Substitutions in a minibinder against a Sphingomonadaceae Omp19 domain protein

The target is an alkaline proteinase inhibitor/outer membrane lipoprotein Omp19 domain-containing protein from Sphingomonadaceae.

Target sequence: MRSTILLAAALGLAACSGGESANNESSGGSAAVEPTPNDLTVDPQNSVVPIPAVSPSPIAAIPGGFQGHWGMVSGDCDPASGADKGTLTIAGNRLSFFESRGTAATIRQTRPDQIAFDLPMSGEGMTWSEPTTLTLLDDGKTLVREAKGDANRAGSFRYSRCPA

Starting binder: QFFYDRERSERIVEELLRRAREEGDKDAIEVLEQILENVRRGGNPLVLSTYRYYFKHYYKKYLGQ

Structure prediction before any mutation:
């Protein structure tokens, strides 16, 4: 009760401070601001936030909207075209590219249209790690894959869904 | 040999893209735009097998070396 007077204010209230914000880290009254701990106690499901820490438990499987066959160019969707080097097939938790593949691990859904996961990869006689975010656009007709890891392999790749 | 210089790679991809647009090559445009963004972010298109294949393919098609 009384502590409130503190105001937190402070800390928040105005602050471009050079000193007091120290609180920042500190205080103000027991204000460790407890937004977080209490949230967990009260309603954990309402704590949806952009990816930061931690969050929810990983999900077991890549959601159905990501599944299927994807191509970077129209020829990737036609085996007879001979231009199938930009394919991506998602089946279960496996991602299969032209000459490489990986199985998604620690899958988290960061938004209804976006998942992120670890992706140990193998192919061309090598293995590597490629942490990955997949985002669906255009009502599930477009997939953006953002790959991290080695700077030479990192990038953003856009695919269109191949017809059934 | 000719692809570790980012500025040179960017200029080559821009030229390929201009030629693909002149020819109406929609598949080339789609992938070359993605390669161009990768190069502009410091990526090396010869490392990823998908980009490596398409970069070399369109280089041969439009610049003829």
């Amino acid at each position: 009760m009384r502590s409130t007077i503190l105001l937190a204010a402070a800390l928040g209230l105005a602050a471009c401070s050079g000193g007091e914000s120290a609180n920042n880290e500190s205080s103000g009254g027991s204000a460790a601001v407890e937004p977080t701990p209490n949230d967990l106690t009260v309603d954990p499901q309402n704590s949806v936030v952009p990816i930061p820490a931690v969050s929810p438990s990983p999900i077991a499987a890549i959601p159905g909207g990501f599944q299927g066959h994807w191509g970077m160019v129209s020829g990737d969707c036609d085996p007879a075209s001979g231009a199938d080097k930009g394919t991506l097939t998602i089946a279960g938790n496996r991602l299969s590219f032209f000459e490489s593949r990986g199985t998604a691990a620690t899958i988290r859904q960061t938004r209804p249209d976006q998942i992120a996961f670890d992706l140990p990869m193998s192919g061309e006689g090598m293995t590597w790690s490629e942490p990955t975010t997949l985002t669906l656009l255009d009502d599930g007709k477009t997939l953006v894959r953002e790959a991290k890891g080695d700077a030479n392999r990192a990038g953003s790749f856009r695919y269109s869904r191949c017809p059934a | 040999q000719f692809f570790y210089d980012r500025e040179r790679s960017e200029r080559i991809v821009e030229e390929l893209l201009r030629r693909a647009r002149e020819e109406g090559d929609k598949d080339a445009i789609e992938v070359l735009e993605q390669i161009l963004e990768n190069v502009r972010r410091g990526g090396n298109p010869l490392v990823l097998s998908t980009y490596r294949y398409y970069f070399k393919h369109y280089y041969k098609k439009y610049l003829g070396q």

All structures and outcomes here are computational predictions, not laboratory measurements.

1. Does changing arginine 52 to tyrosine, in the binder's third helix, improve predicted binding? Prediction: No, it stays roughly where it was. Neither version settles into a reliable position on the target, so there are no contacts to compare. Arg52 stays.

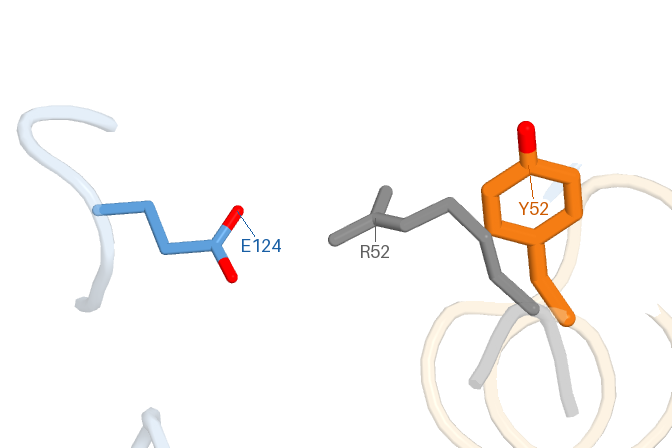
Arginine 52 to tyrosine near target Glu124, with the old side chain gray, the new orange and target residues blue. Each close-up shows one of several predicted models, with close polar atoms joined by dashes; the discussion ignores those that don't recur across predictions.

2. Is the tyrosine 51 to phenylalanine mutant, also in helix 3, expected to bind more tightly or more loosely? Prediction: Much more tightly. The binder now docks convincingly, with Phe51 against target Met72 and Phe157. This greasy patch probably prefers a ring without a polar hydroxyl. The mutant becomes the best design so far.

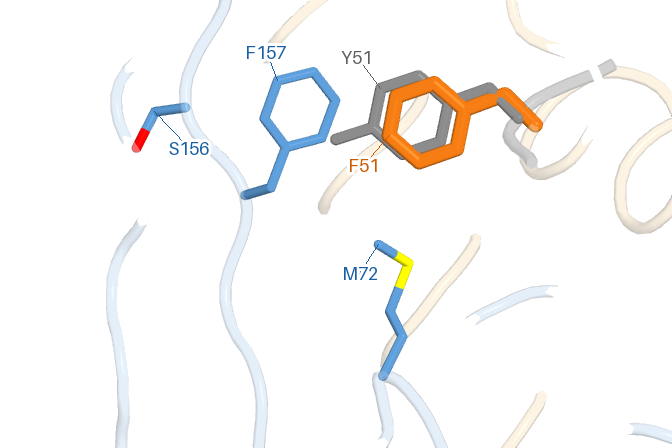
Tyrosine 51 to phenylalanine, with target Met72, Ser156 and Phe157.

3. Would you keep or drop valine 47 to glycine, in the loop before helix 3? Prediction: Drop it; binding suffers. Valine rests against target Asn152, which glycine hardly reaches. Losing the side chain probably costs packing and loosens the loop.

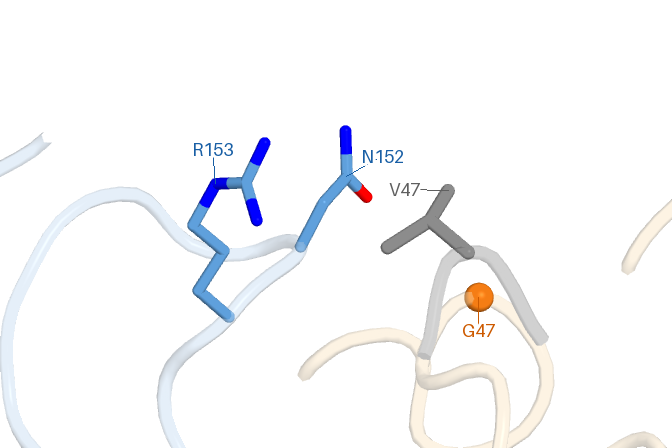
Valine 47 to glycine, with target Asn152 and Arg153.

4. In which direction does aspartate 5 to serine, near the binder's N-terminus, push predicted binding? Prediction: Downward. Neither residue holds a contact with the target, but binder Asn44 loses a backbone hydrogen bond to target Asn152. Any effect seems indirect, and Asp5 stays.

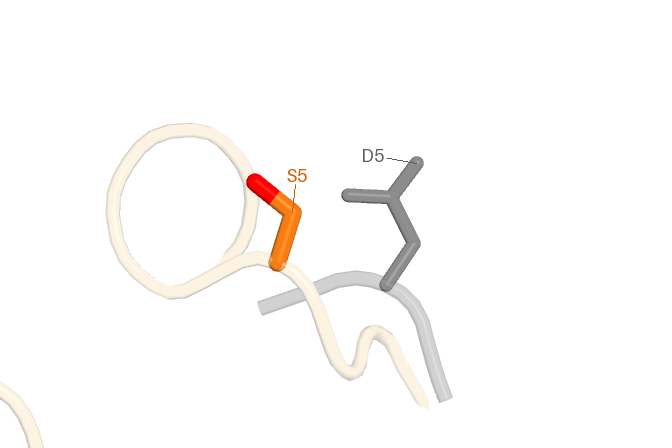
Aspartate 5 to serine, with no target residue close enough to show.

5. Is the loop substitution glycine 43 to histidine a downgrade from the best design so far? Prediction: No, an upgrade. Glycine only grazes target Ala151 and Asn152, whereas histidine lies against Ala154 and Gly155, whose small size plausibly leaves room for a ring. The gain comes despite losing the same binder Asn44 hydrogen bond, and His43 is carried forward.

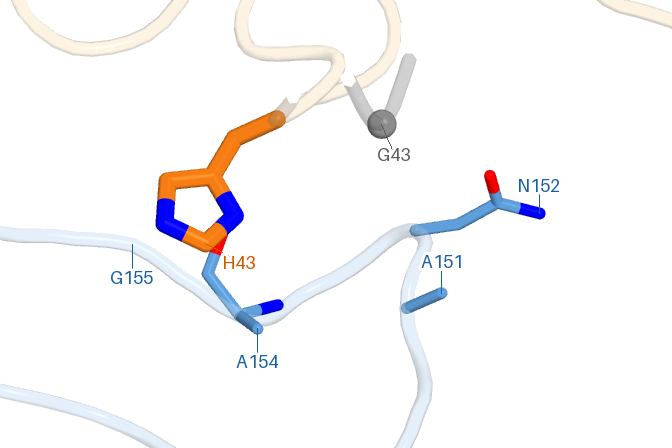
Glycine 43 to histidine, with target Ala151, Asn152, Ala154 and Gly155.

6. Is threonine 50 to serine, in helix 3, affinity-enhancing, affinity-reducing or neutral? Prediction: Strongly affinity-reducing. Threonine touches target Met72 and Lys85 and hydrogen-bonds to the Lys85 backbone. Serine keeps only the Lys85 packing as the binder shifts. In this setting, threonine's methyl may help position the hydroxyl, and Thr50 stays.

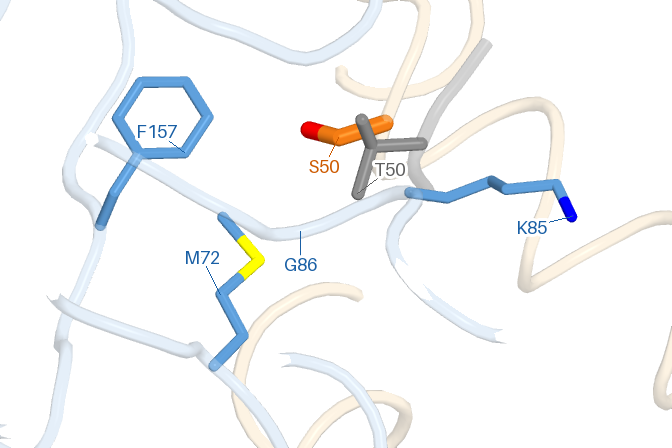
Threonine 50 to serine, with target Met72, Lys85, Gly86 and Phe157.

7. Does tyrosine 53 to aspartate, in helix 3, strengthen predicted binding? Prediction: No, it weakens it. Both residues touch target Lys85, but aspartate forms no salt bridge. A broad ring probably covers the lysine's hydrocarbon stem better, and Tyr53 stays.

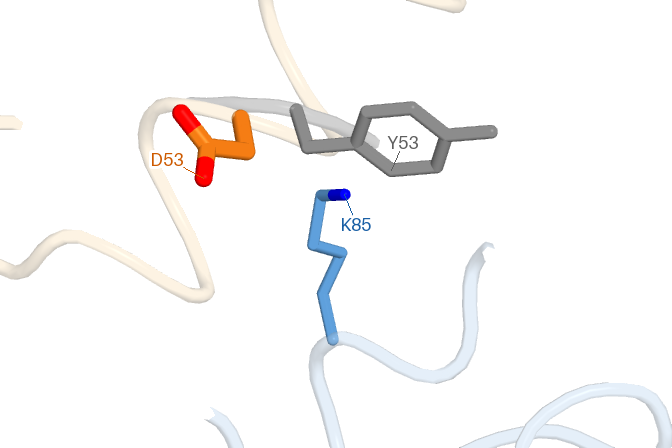
Tyrosine 53 to aspartate, with target Lys85.

8. With the loop substitutions phenylalanine 2 to leucine, histidine 43 to aspartate and leucine 48 to isoleucine, is modelled binding tighter or looser? Prediction: Much looser. The binder moves, and position 43 leaves target Ala154 and Gly155. Position 48 keeps target Phe157 but loses Arg153, while position 2 has no lasting contact either way. No single cause is isolated, and all three are discarded.

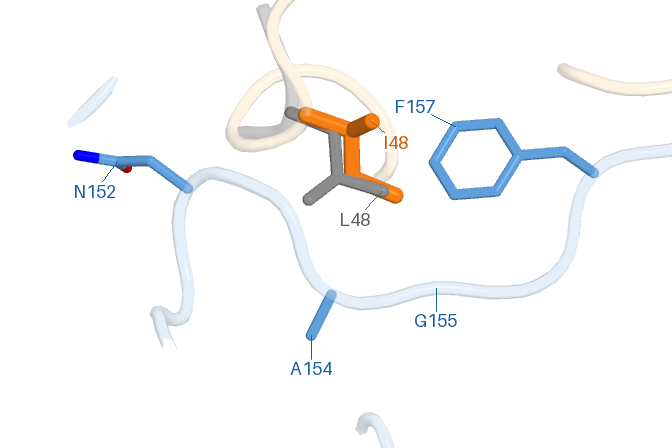
Leucine 48 to isoleucine, old binder overlaid on the new pose, with target Asn152, Ala154, Gly155 and Phe157.

9. Would you keep or drop a helix 2 mutant combining aspartate 27 to phenylalanine, glutamate 30 to tryptophan and arginine 41 to serine? Prediction: Drop it; binding suffers badly. No dependable docking remains. Previously, Asp27 hydrogen-bonds to target Ser74, Glu30 pairs with target Arg158, and Arg41 brushes target Ser156. Replacing both acids with bulky rings is a plausible cause, though the changes are not separated.

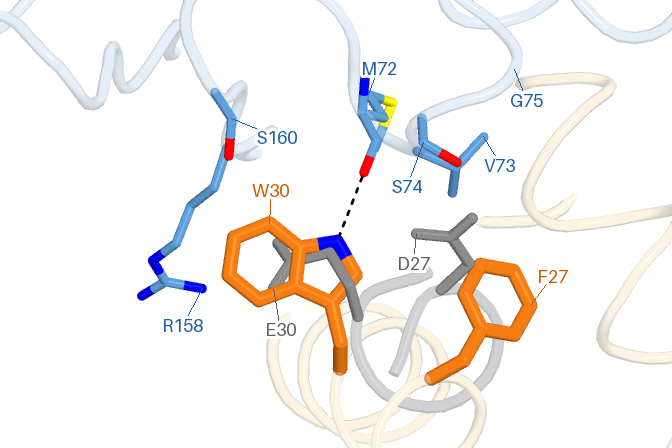
Aspartate 27 to phenylalanine and glutamate 30 to tryptophan, with target Met72, Val73, Ser74, Gly75, Arg158 and Ser160.

10. Which way does the loop substitution asparagine 44 to aspartate move predicted binding? Prediction: Sharply downward. Asparagine only skims target Asn152, and aspartate makes no lasting contact. So small a change in contacts does not explain the drop. Asn44 stays.

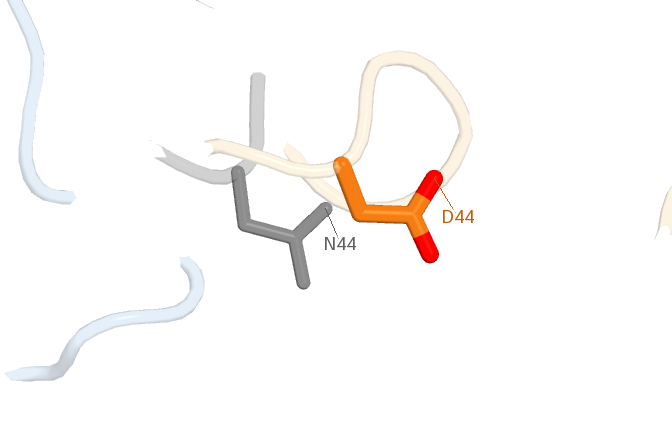
Asparagine 44 to aspartate, old binder overlaid on the new pose, with no target residue in range.

11. Is combining aspartate 27 to methionine, valine 47 to asparagine and tyrosine 54 to phenylalanine a downgrade? Prediction: Yes, a large one. Met27 still touches target Val73 but loses the Ser74 bonds. Phe54, in helix 3, gives up tyrosine's hydrogen bond to target Asp76 and its packing on Val73 and Lys85. Binder Glu30 also parts from target Arg158. Asn47 gains a hydrogen bond to target Asn152, but the losses apparently outweigh it, and the mutant is discarded.

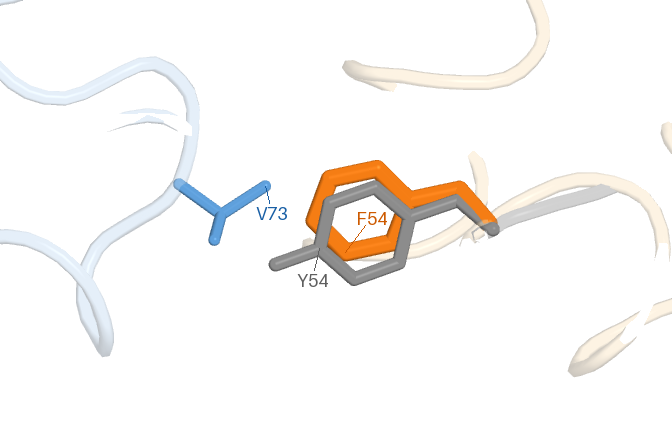
Tyrosine 54 to phenylalanine, old binder overlaid on the new pose, with target Val73.

12. How would you classify the predicted effect of glutamate 30 to glutamine? Prediction: Strongly affinity-reducing. The salt bridge to target Arg158 gives way to hydrogen bonds with target Ser160 and the Met72 backbone. The side chains are similar in size, so the charge appears to matter. Glu30 stays.

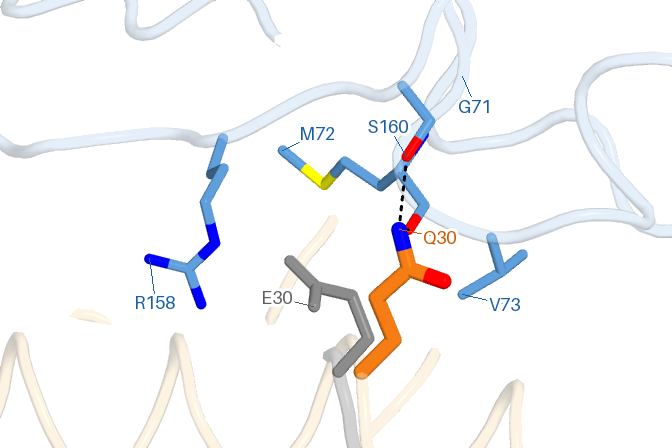
Glutamate 30 to glutamine, with target Gly71, Met72, Val73, Arg158 and Ser160.

13. Does aspartate 27 to valine make the modelled binder stick better? Prediction: No, much worse. Valine touches target Val73 but cannot hydrogen-bond to the side chain and backbone of Ser74. The binder shifts, losing Glu30's salt bridge and Tyr54's contact with target Val73. New packing by binder Glu30 on target Val73 and binder Asn38 on target Ser156 seems insufficient, and Asp27 stays.

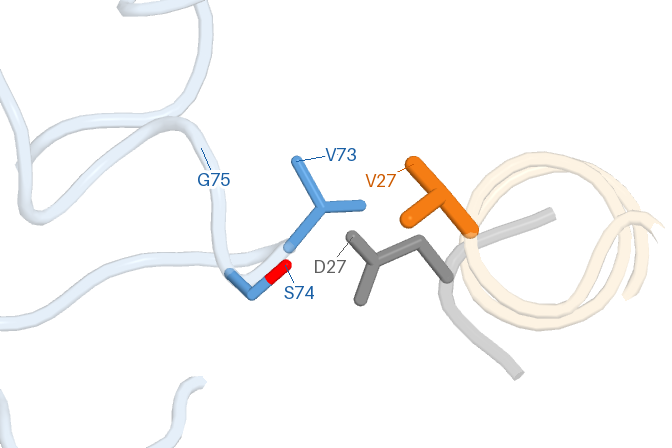
Aspartate 27 to valine, with target Val73, Ser74 and Gly75.

14. Is predicted binding tighter or looser with glutamine 34 to threonine, asparagine 38 to histidine and arginine 41 to leucine, all in helix 2? Prediction: Far looser. The model no longer places the binder reliably. Gln34 and Asn38 originally hydrogen-bond to the target backbone at Arg158 and Ser156, a strand their amides seem suited to grip. Arg41 makes only glancing contact. Blame cannot be divided, and none is kept.

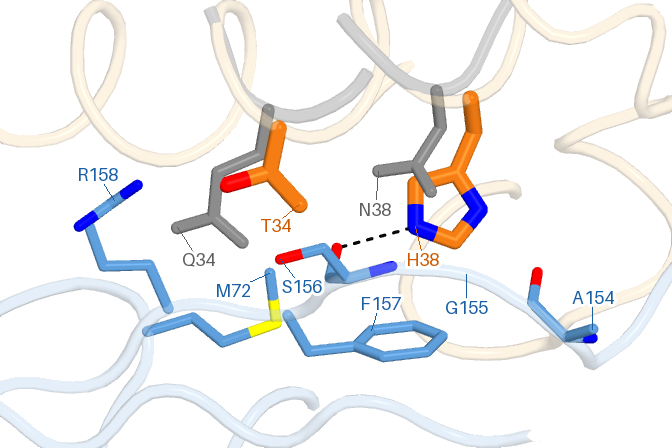
Asparagine 38 to histidine and glutamine 34 to threonine, with target Met72 and Ala154 through Arg158.

15. Would you keep or drop phenylalanine 2 to glutamate? Prediction: Drop it; binding declines. Neither side chain steadily engages the target, so contacts offer no explanation.

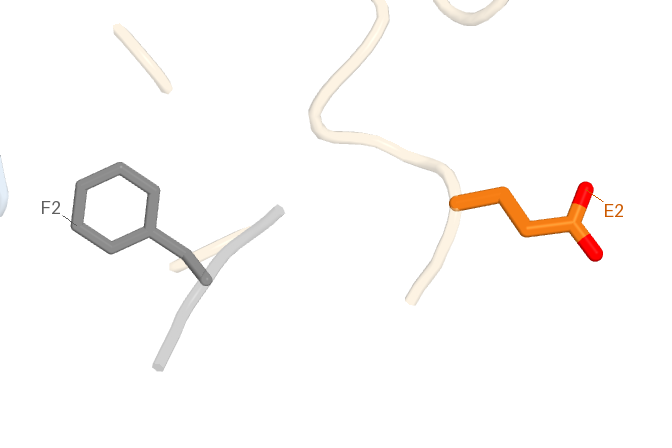
Phenylalanine 2 to glutamate, old binder overlaid on the new pose, with no target residue in range.

16. In which direction does aspartate 27 to alanine push predicted binding? Prediction: Steeply downward. Like valine, alanine retains target Val73 and loses the Ser74 bonds. Again binder Glu30 loses its salt bridge and Tyr54 leaves target Val73, while binder Asn38 gains packing on target Ser156. Since a small replacement also fails, the missing carboxylate is a likelier cause than crowding. Asp27 stays.

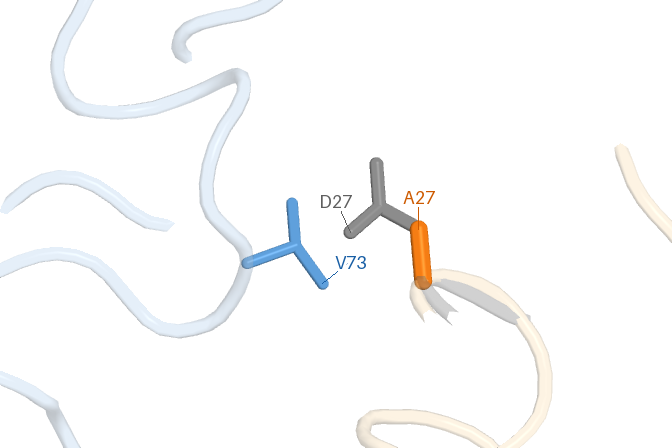
Aspartate 27 to alanine, old binder overlaid on the new pose, with target Val73.

17. Is combining lysine 26 to arginine, leucine 48 to asparagine and threonine 50 to serine a downgrade? Prediction: No, a large upgrade. Position 26, in helix 2, has no steady contact before or after. Asn48 keeps target Phe157 but loses Arg153. Ser50 loses its packing on target Lys85 but, unlike in mutant 6, retains Met72 and the Lys85 backbone bond.

As the binder repositions, its Asp27 gains a hydrogen bond to the target Gly75 backbone, Glu30 reaches target Val73 as Tyr54 leaves it, and Val47 meets target Arg153. The new fit may explain the gain, but no one substitution can be credited. This becomes the best design so far.

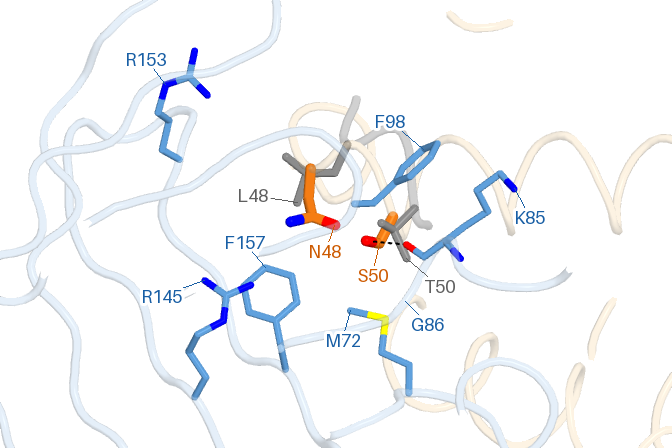
Threonine 50 to serine and leucine 48 to asparagine, with target Met72, Lys85, Gly86, Phe98, Arg145, Arg153 and Phe157.

18. Is reverting serine 50 to threonine affinity-enhancing, affinity-reducing or neutral? Prediction: Neutral. Threonine keeps serine's contacts and adds packing on target Lys85 and Gly86. The binder shifts, bringing its Gln34 against target Met72 and its Arg41 into a salt bridge with target Glu146, without net benefit. Ser50 stays, though the previous gain evidently does not require it.

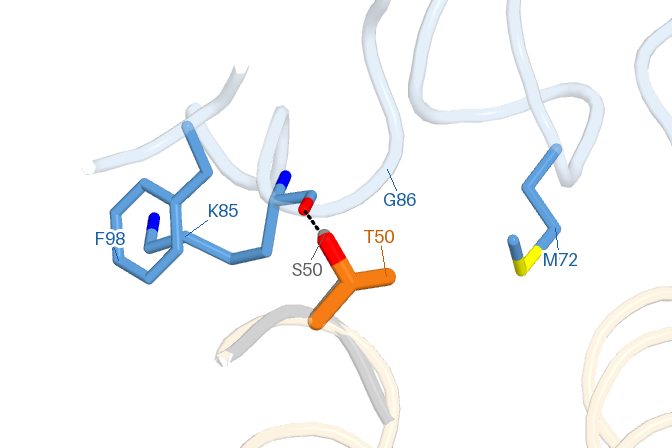
Serine 50 to threonine, old binder overlaid on the new pose, with target Met72, Lys85, Gly86 and Phe98.

19. Does phenylalanine 3 to proline, in the N-terminal loop, improve predicted binding? Prediction: No, it makes it worse. The binder shifts, although neither residue holds a target contact. Proline may alter the binder's own backbone, and Phe3 stays.

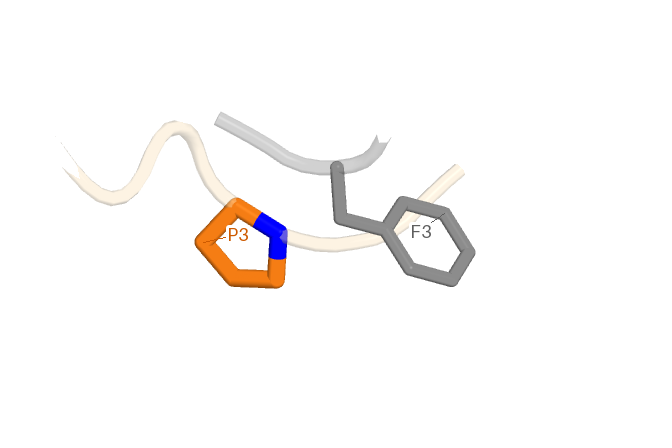
Phenylalanine 3 to proline, old binder overlaid on the new pose, with no target residue in range.

The best design overall is mutant 17, carrying Arg26, His43, Asn48, Ser50 and Phe51. It docks confidently and is predicted to bind far better than the start.

Final binder: QFFYDRERSERIVEELLRRAREEGDRDAIEVLEQILENVRRGHNPLVNSSFRYYFKHYYKKYLGQ

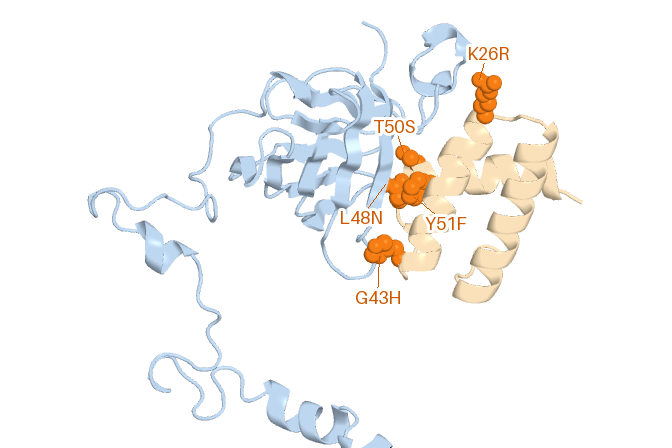
The final complex, with the target pale blue, the binder pale orange and side chains that differ from the start as orange spheres.

The predictions favor a nonpolar ring at binder position 51 against target Met72 and Phe157, flanked by polar contacts. In helix 2, they favor aspartate at 27 for target Ser74 and Gly75, and glutamate at 30 for target Arg158. Binder Gln34 and Asn38 bond to the target strand's backbone, though neither is tested alone. The loop does best with histidine at 43 over target Ala154 and Gly155, and valine at 47 against target Asn152.

In helix 3, position 50 suits a hydroxyl that reaches the target Lys85 backbone, with threonine working in both settings tried. Binder Tyr53 and Tyr54 cover that lysine, and Tyr54 also bonds to target Asp76. The final model adds salt bridges from binder Glu37 to target Arg158 and binder Arg52 to target Glu124, whose value is not isolated.

The predictions argue against removing the acids at 27 and 30, placing tyrosine at 51, glycine at 47 or aspartate at 44 or 53, and assuming that N-terminal residues are free to change because they make no contact.